Biochemist: The target is a PASTA domain-containing protein from Bacteroidales: MKRKFQNYGGDRHCTTMPPVKVTGGFTLNPAQTNLTAGAVVPFGTLAYVDEATRLATLIKSARVVAIAGDTKKVTLEADEFSKPLFIVGDIVAKDLAATLAVCPKITAVANTEAGVQITLNKAIEGLTVGDALFEVVANEANVKLVAEPNSITIGEGSDAEIKEELADTGIDVTRDSGNGEVYARRVPPVPATLMEGSLLKGTKVSYTNSR

The starting design is a 94-residue minibinder: SRAYERTLRRYARELAAVVREEIPAISEETVRELLEIIVRENRLMGGKMSGDTVVEYLIVLNDDEADQERLARSPRLRERAAEVVAAWAEAESQ

The predicted pose of the binder on its target:
């Protein structure tokens, strides 16, 4: 007998102890139109939440697990609990110090047995297995994240499913891992420049590389 | 608002016209996709995207290096992009 909704998050066990949920929750930012209805936001997705508007902007990231001989095809880590949120048209970078000119656009996304394969309109120089990719936007001639994260998402399964209307999509976040830690390897990657020791910069979310 | 959305789409089409002048072989679907990305990014920036940033997006989102160079050298594209972002900012402020 297969468990459906309650075991998605529990089966993954992304934290050592329950994090502190922000009361009231947030709604996905409707300006972020590059989110797919029916997709599930992975636990631990970086987010910027605005207390005044109660909107959450998601920061997309995923780990590279394979690179094809055609270096424009890159396979990203995915499993039944967590799939990358990237879609066609997203601009990605491995290095937030990059110039916009070297950052590719995603031109195709395909599910495979090894993960989610994205196709890029140009190769990322120096990309290797184990690197992380992040969605980026222009910052003059350079790039930046779509927002500077101040939290991570903590909903799982159907509680983190993107609705047809983004404005109808509730999302829970944490800014405080509480008495526990987030398993860094079980959640979407965080840019190194946003870590202060084991903490996500500007938060009380602590990460561990254990397990 | 509907008025804001009509303004975004109107000026996106004006940019598309210049892109098609510079890249006659580009499909309408491709130009529309590029402009949808740019409009989304401008909204996320609070309507503060500069005309130079719009041009940079149009350049880097193209697949062909020769097309990128045509766009990079287009003074008409720079001029139109500046006008378009000014109109978008006006519409955003209501």
């Amino acid at each position: 007998m297969k468990r459906k909704f309650q075991n998605y998050g529990g089966d993954r066990h992304c934290t050592t102890m329950p994090p502190v949920k922000v009361t009231g929750g947030f709604t996905l930012n409707p300006a972020q139109t590059n989110l797919t209805a029916g997709a599930v936001v992975p636990f631990g997705t970086l987010a910027y939440v605005d207390e005044a508007t109660r909107l959450a902007t998601l920061i997309k990231s995923a780990r590279v697990v394979a690179i094809a001989g055609d270096t424009k095809k890159v396979t990203l880590e995915a499993d039944e609990f967590s799939k990358p949120l990237f879609i066609v048209g997203d601009i990605v970078a491995k290095d937030l110090a990059a110039t916009l000119a070297v950052c590719p656009k995603i031109t195709a996304v395909a599910n495979t047995e090894a993960g989610v394969q994205i196709t890029l309109n140009k190769a990322i120089e120096g990309l290797t297995v184990g690197d992380a990719l992040f969605e980026v936007v222009a910052n003059e001639a350079n790039v930046k994240l779509v927002a500077e994260p101040n939290s991570i998402t903590i909903g799982e399964g159907s509680d983190a499913e993107i609705k047809e209307e983004l404005a109808d999509t509730g999302i829970d976040v944490t800014r405080d891992s509480g008495n526990g830690e987030v398993y860094a390897r079980r959640v979407p990657p965080v840019p190194a420049t946003l870590m202060e020791g084991s903490l996500l910069k500007g938060t009380k979310v602590s990460y561990t590389n254990s397990r | 608002s509907r008025a804001y959305e009509r303004t975004l789409r109107r000026y996106a089409r004006e940019l598309a016209a210049v892109v098609r002048e510079e890249i006659p072989a580009i499909s309408e679907e491709t130009v529309r996709e590029l402009l949808e990305i740019i409009v989304r990014e401008n909204r996320l920036m609070g309507g503060k995207m500069s005309g130079d940033t719009v041009v940079e997006y149009l350049i880097v989102l193209n697949d062909d290096e020769a097309d990128q160079e045509r766009l990079a050298r287009s003074p008409r594209l720079r001029e139109r992009a500046a006008e378009v972002v000014a109109a978008w900012a006006e519409a955003e402020s209501q």

How does it sit?

Structural biologist: All the structures and effects on binding here come from computation, not experiment. On binder helix 2, Ile37 meets target Gly89, Arg40 meets Asn34, and Leu44 covers Ala31 and Gln32. Binder Glu41 rests on target Val137, near the similarly charged Glu135. On helix 3, Glu56, Tyr57, Val60 and Leu61 cover a nonpolar patch formed by target Ile91, Leu100, Ala101 and Ala138. Binder Tyr57 also hydrogen-bonds to Ala138's backbone, and loop residue Asp63 to target Asn121.

Biochemist: What does the first step, L44I with L61F, do?

Structural biologist: It is expected to make little difference. Binder Ile44 keeps leucine's contacts and adds target Thr57. Phe61 adds target Pro104 but loses a backbone hydrogen bond to Lys105. The parent sequence, meaning the best design so far, stays unchanged.

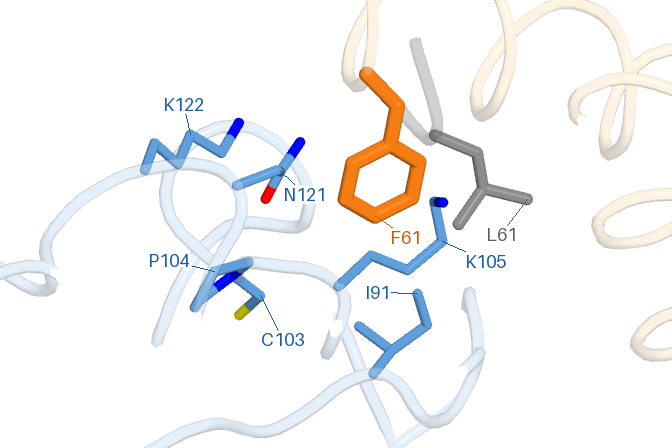
L61F near target Ile91, Pro104 and Lys105, with the old side chain gray, the new one orange and target residues blue. These views use one predicted model apiece and draw its polar contacts as dashes; the description keeps to bonds found in a majority of the models.

Biochemist: And I37F with V60A?

Structural biologist: That pair is expected to hurt badly. Binder Ile37 lies against target Gly89 and Val60 against Leu100 and Ala101, but the variant cannot be placed reliably. Phenylalanine may crowd its site, or alanine may leave a gap.

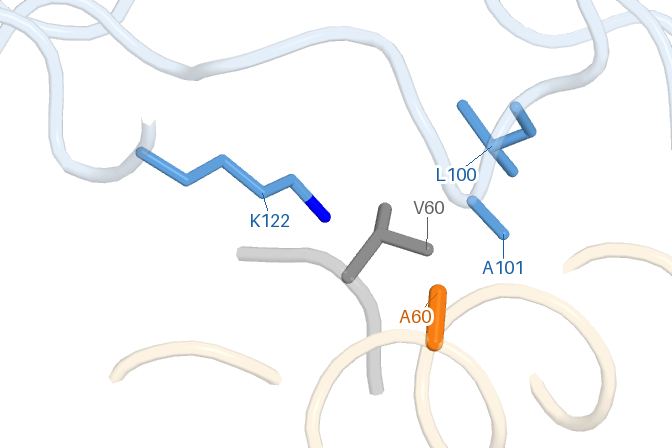
V60A beside target Leu100, Ala101 and Lys122.

Biochemist: What about T53I with N62Q?

Structural biologist: These swaps are expected to help greatly, and both enter the parent sequence. Binder Thr53 only grazes target Ala138, whereas isoleucine settles against Ala138 and Glu140. Position 62 just brushes target Asn121 either way. Elsewhere, binder Glu33 gains a salt bridge to target Lys105, and Glu41 no longer sits close to Glu135. Fuller nonpolar packing is a plausible cause, though neither swap is tested alone.

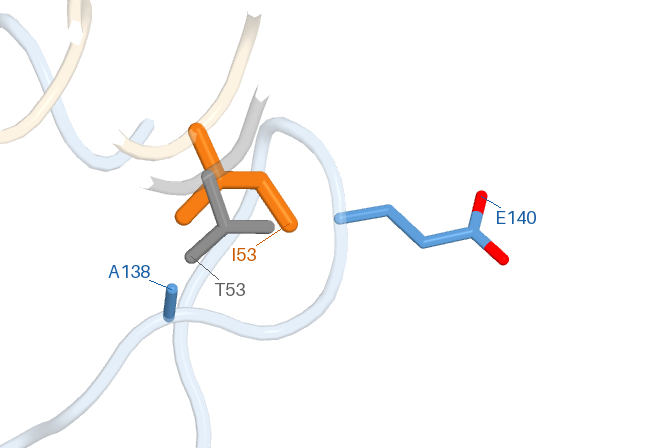
T53I beside target Ala138 and Glu140.

Biochemist: How does E41L with L61T fare?

Structural biologist: It is expected to hurt severely. In the parent, binder Glu41 touches target Val137, and Leu61's backbone hydrogen-bonds to target Lys105. The variant has no dependable placement, so its contacts cannot explain the loss.

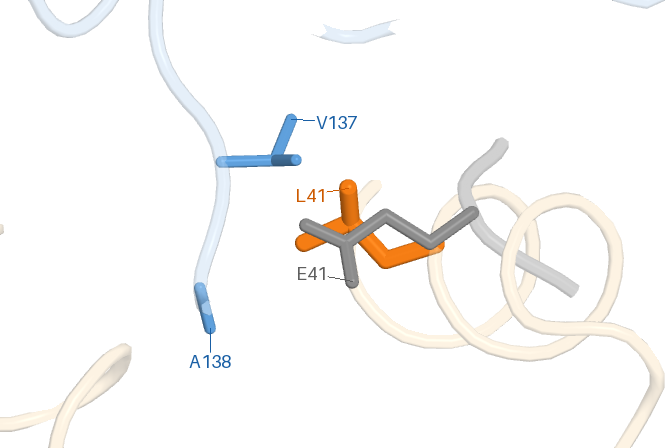
E41L laid onto the earlier design's pose, near target Val137 and Ala138.

Biochemist: What happens with V60W and D63H?

Structural biologist: They are expected to hurt a great deal, and the docking becomes uncertain. Binder Val60 nestles among target Ile91, Leu100 and Ala101, with its backbone bonded to Asn121, while Asp63 makes only glancing contact. Tryptophan may be too large for that niche.

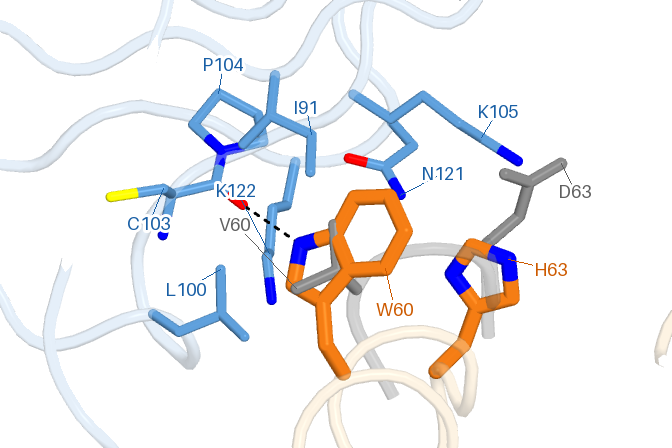
V60W and D63H near target Ile91, Leu100, Lys105 and Asn121.

Biochemist: And Y57R with D63G?

Structural biologist: This step is expected to hurt sharply, leaving no trustworthy arrangement. Binder Tyr57 spreads over target Ile91, Leu100 and Ala138 and bonds to Ala138's backbone. Charged arginine probably suits that surface poorly, though glycine could also loosen the binder's loop.

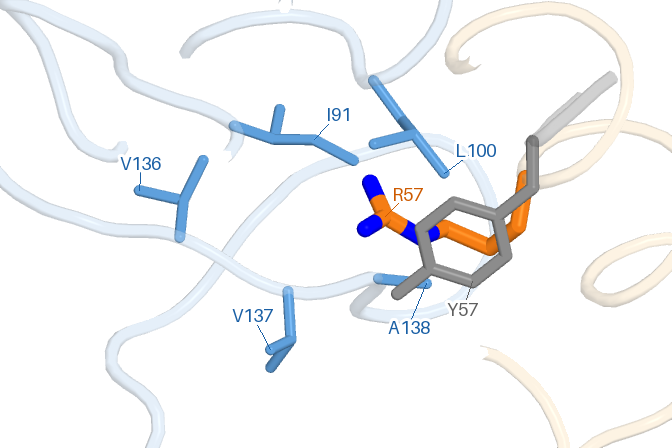
Y57R laid onto the earlier design's pose, near target Ile91, Leu100 and Ala138.

Biochemist: What does E56Q do?

Structural biologist: It is expected to help, and it joins the parent sequence. Binder residue 56 leans on target Leu100 before and after, so the contacts show no cause. Glutamine keeps glutamate's reach without its charge, which may be welcome near target Glu140.

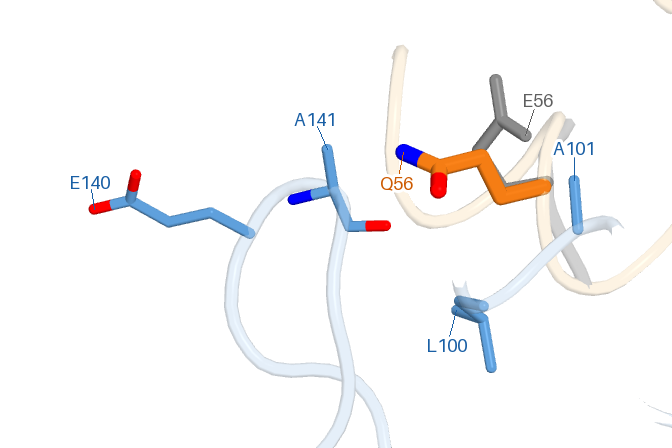
E56Q beside target Leu100, Ala101 and Glu140.

Biochemist: How about R43Y with L61S?

Structural biologist: Together they are expected to hurt heavily. Binder Arg43 rests on target Ala31, while Leu61 skims target Lys105 and Asn121. The variant's position is unresolved, and those modest contacts do not reveal which swap is responsible.

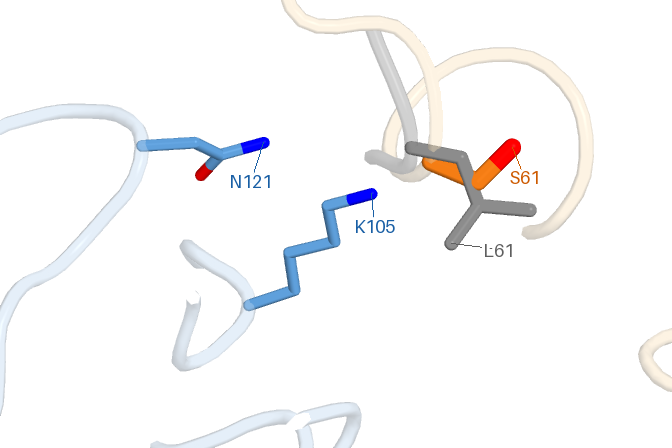
L61S laid onto the earlier design's pose, near target Lys105 and Asn121.

Biochemist: And I53F with Q56N?

Structural biologist: These are expected to hurt badly, and no convincing complex emerges. Phenylalanine may overfill the spot where binder Ile53 meets target Ala138 and Glu140, or the shorter asparagine may miss target Leu100.

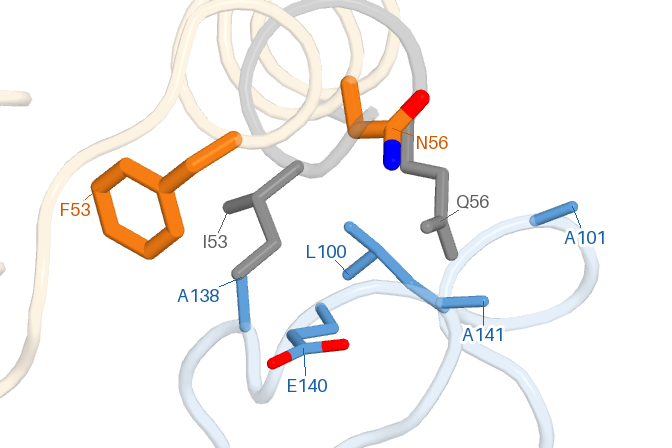
Q56N and I53F near target Leu100, Ala138 and Glu140.

Biochemist: What comes of E41V with V60M?

Structural biologist: The combination is expected to hurt greatly. Binder Val41 still touches target Val137. Met60 keeps target Ile91 and Leu100 but loses Ala101 and the backbone bond to Asn121, and binder Glu33 loses its salt bridge. Either swap might shift how the helices sit.

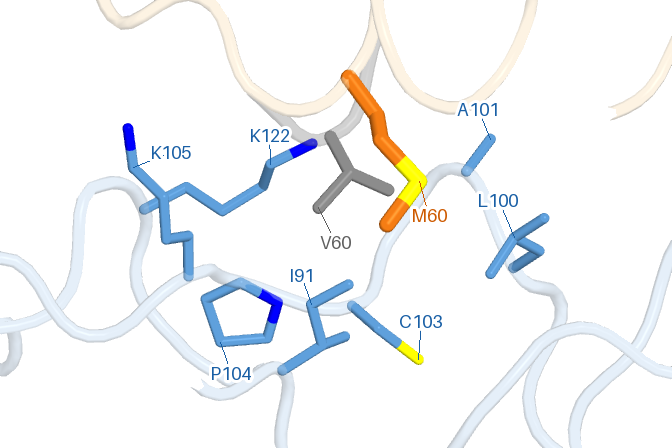
V60M among target Ile91, Leu100 and Ala101.

Biochemist: And Q56L with V60A?

Structural biologist: They are expected to hurt severely. Binder Leu56 only brushes target Leu100, where glutamine makes firm contact. Ala60 retains Leu100 but loses target Ile91 and Ala101, and its backbone bond moves from Asn121 to Lys122. Thinner coverage of the nonpolar patch is a likely reason.

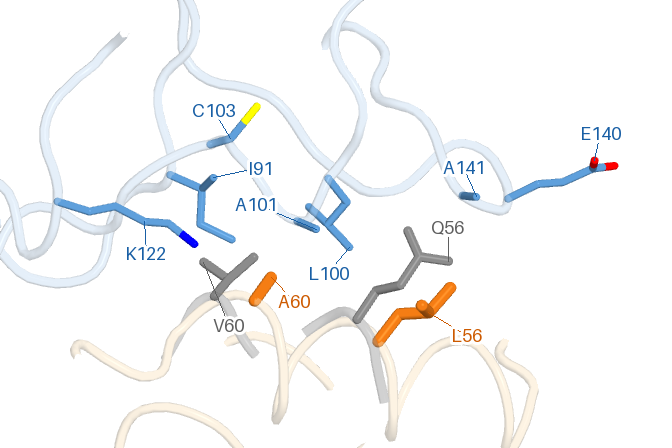
V60A and Q56L near target Ile91, Leu100, Ala101 and Lys122.

Biochemist: What about Q62N with E92A?

Structural biologist: This step is expected to hurt a great deal. In the current parent, binder Gln62 makes a backbone hydrogen bond to target Asn121, whereas Asn62 has no lasting contact. Binder Glu33's salt bridge also goes. Position 92, on helix 5, has no stable target contact either way, so I suspect the loop swap, but cannot separate the two.

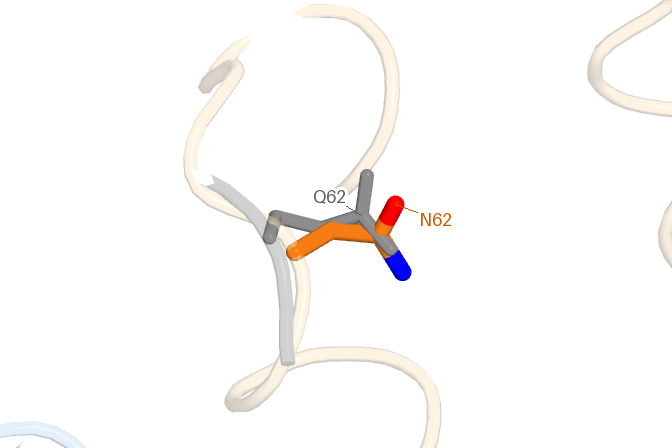
Q62N, with no target residue close enough to be drawn.

Biochemist: What does E41L do alone?

Structural biologist: Even alone, it is expected to hurt greatly. Binder Leu41 keeps the contact with target Val137, yet binder Glu33, Leu44 and Gln56 lose their interactions with target Lys105, Asn29 and Leu100, respectively. Glutamate's polar end may help set the binder's orientation in a way that leucine and valine do not.

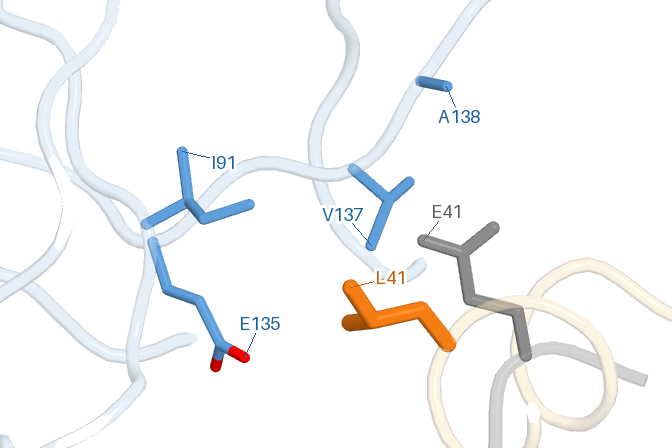
E41L near target Ile91, Glu135 and Val137.

Biochemist: How does M45Q with A89L fare?

Structural biologist: The pair is expected to help, and both swaps pass into the parent sequence. Binder Met45 lies against target Val137, whereas Gln45 hydrogen-bonds to target Lys144 and the backbone of Val146. An amide can both donate and accept hydrogen bonds, which probably suits this site. Binder residue 89 makes no lasting target contact before or after, though leucine could contribute through the fold.

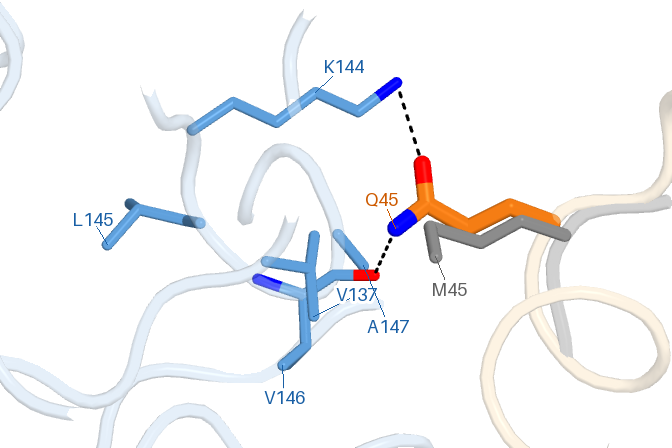
M45Q beside target Val137, Lys144 and Val146.

Biochemist: And R40E with L44R?

Structural biologist: Those are expected to hurt sharply. Binder Arg40 lies along target Gln32 and Asn34, but Glu40 merely grazes Ala31. Arg44 leaves leucine's site on target Asn29, Ala31 and Gln32 for Val137, and binder Gln45 loses its hydrogen bonds. The altered charges may unseat helix 2.

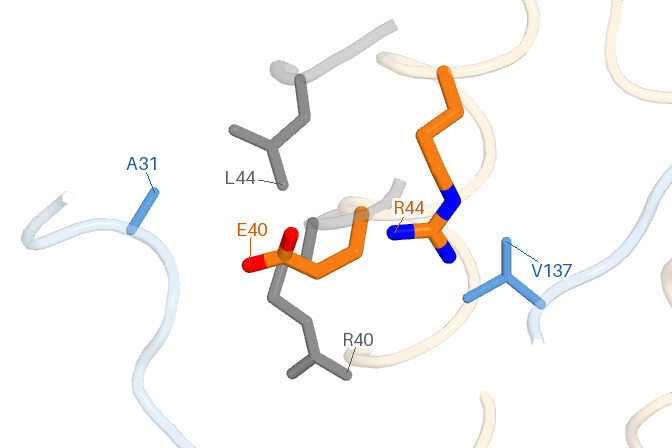
L44R and R40E near target Ala31 and Val137, with the old binder laid onto the new pose.

Biochemist: Which design is best overall?

Structural biologist: The one carrying M45Q, T53I, E56Q, N62Q and A89L, which is predicted to be far better than the start and has a confidently modelled interface: SRAYERTLRRYARELAAVVREEIPAISEETVRELLEIIVRENRLQGGKMSGDIVVQYLIVLQDDEADQERLARSPRLRERAAEVVAAWLEAESQ

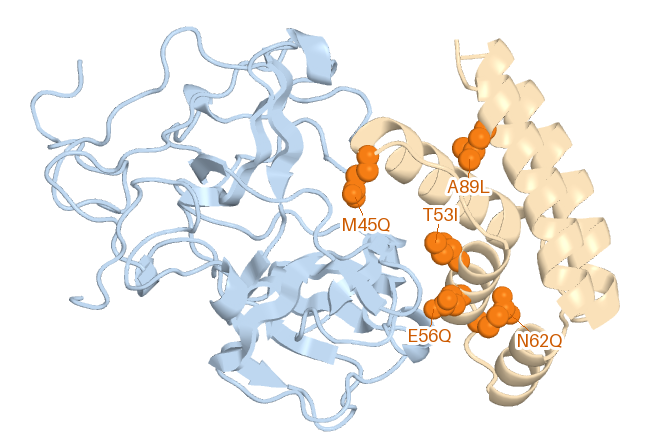
The final complex, with the target pale blue, the binder pale orange and side chains that differ from the start as orange spheres.

Biochemist: So what does this target want from a binder?

Structural biologist: On binder helix 3, the predictions favor closely fitted side chains over target Ile91, Leu100, Ala101 and Ala138: branched Ile53, neutral Gln56, aromatic Tyr57 and compact Val60, followed by Gln62 and Asp63 near target Asn121. On helix 2, they favor acidic Glu33 opposite target Lys105, Arg40 and nonpolar Leu44 on the target loop around Gln32, glutamate at 41, and a hydrogen-bonding amide at 45.

They disfavor leucine at binder position 41. Resizing Val60, replacing Tyr57 or Leu44 with arginine, reversing Arg40's charge and putting small polar residues at 61 also look best avoided, though those lessons rest on paired swaps.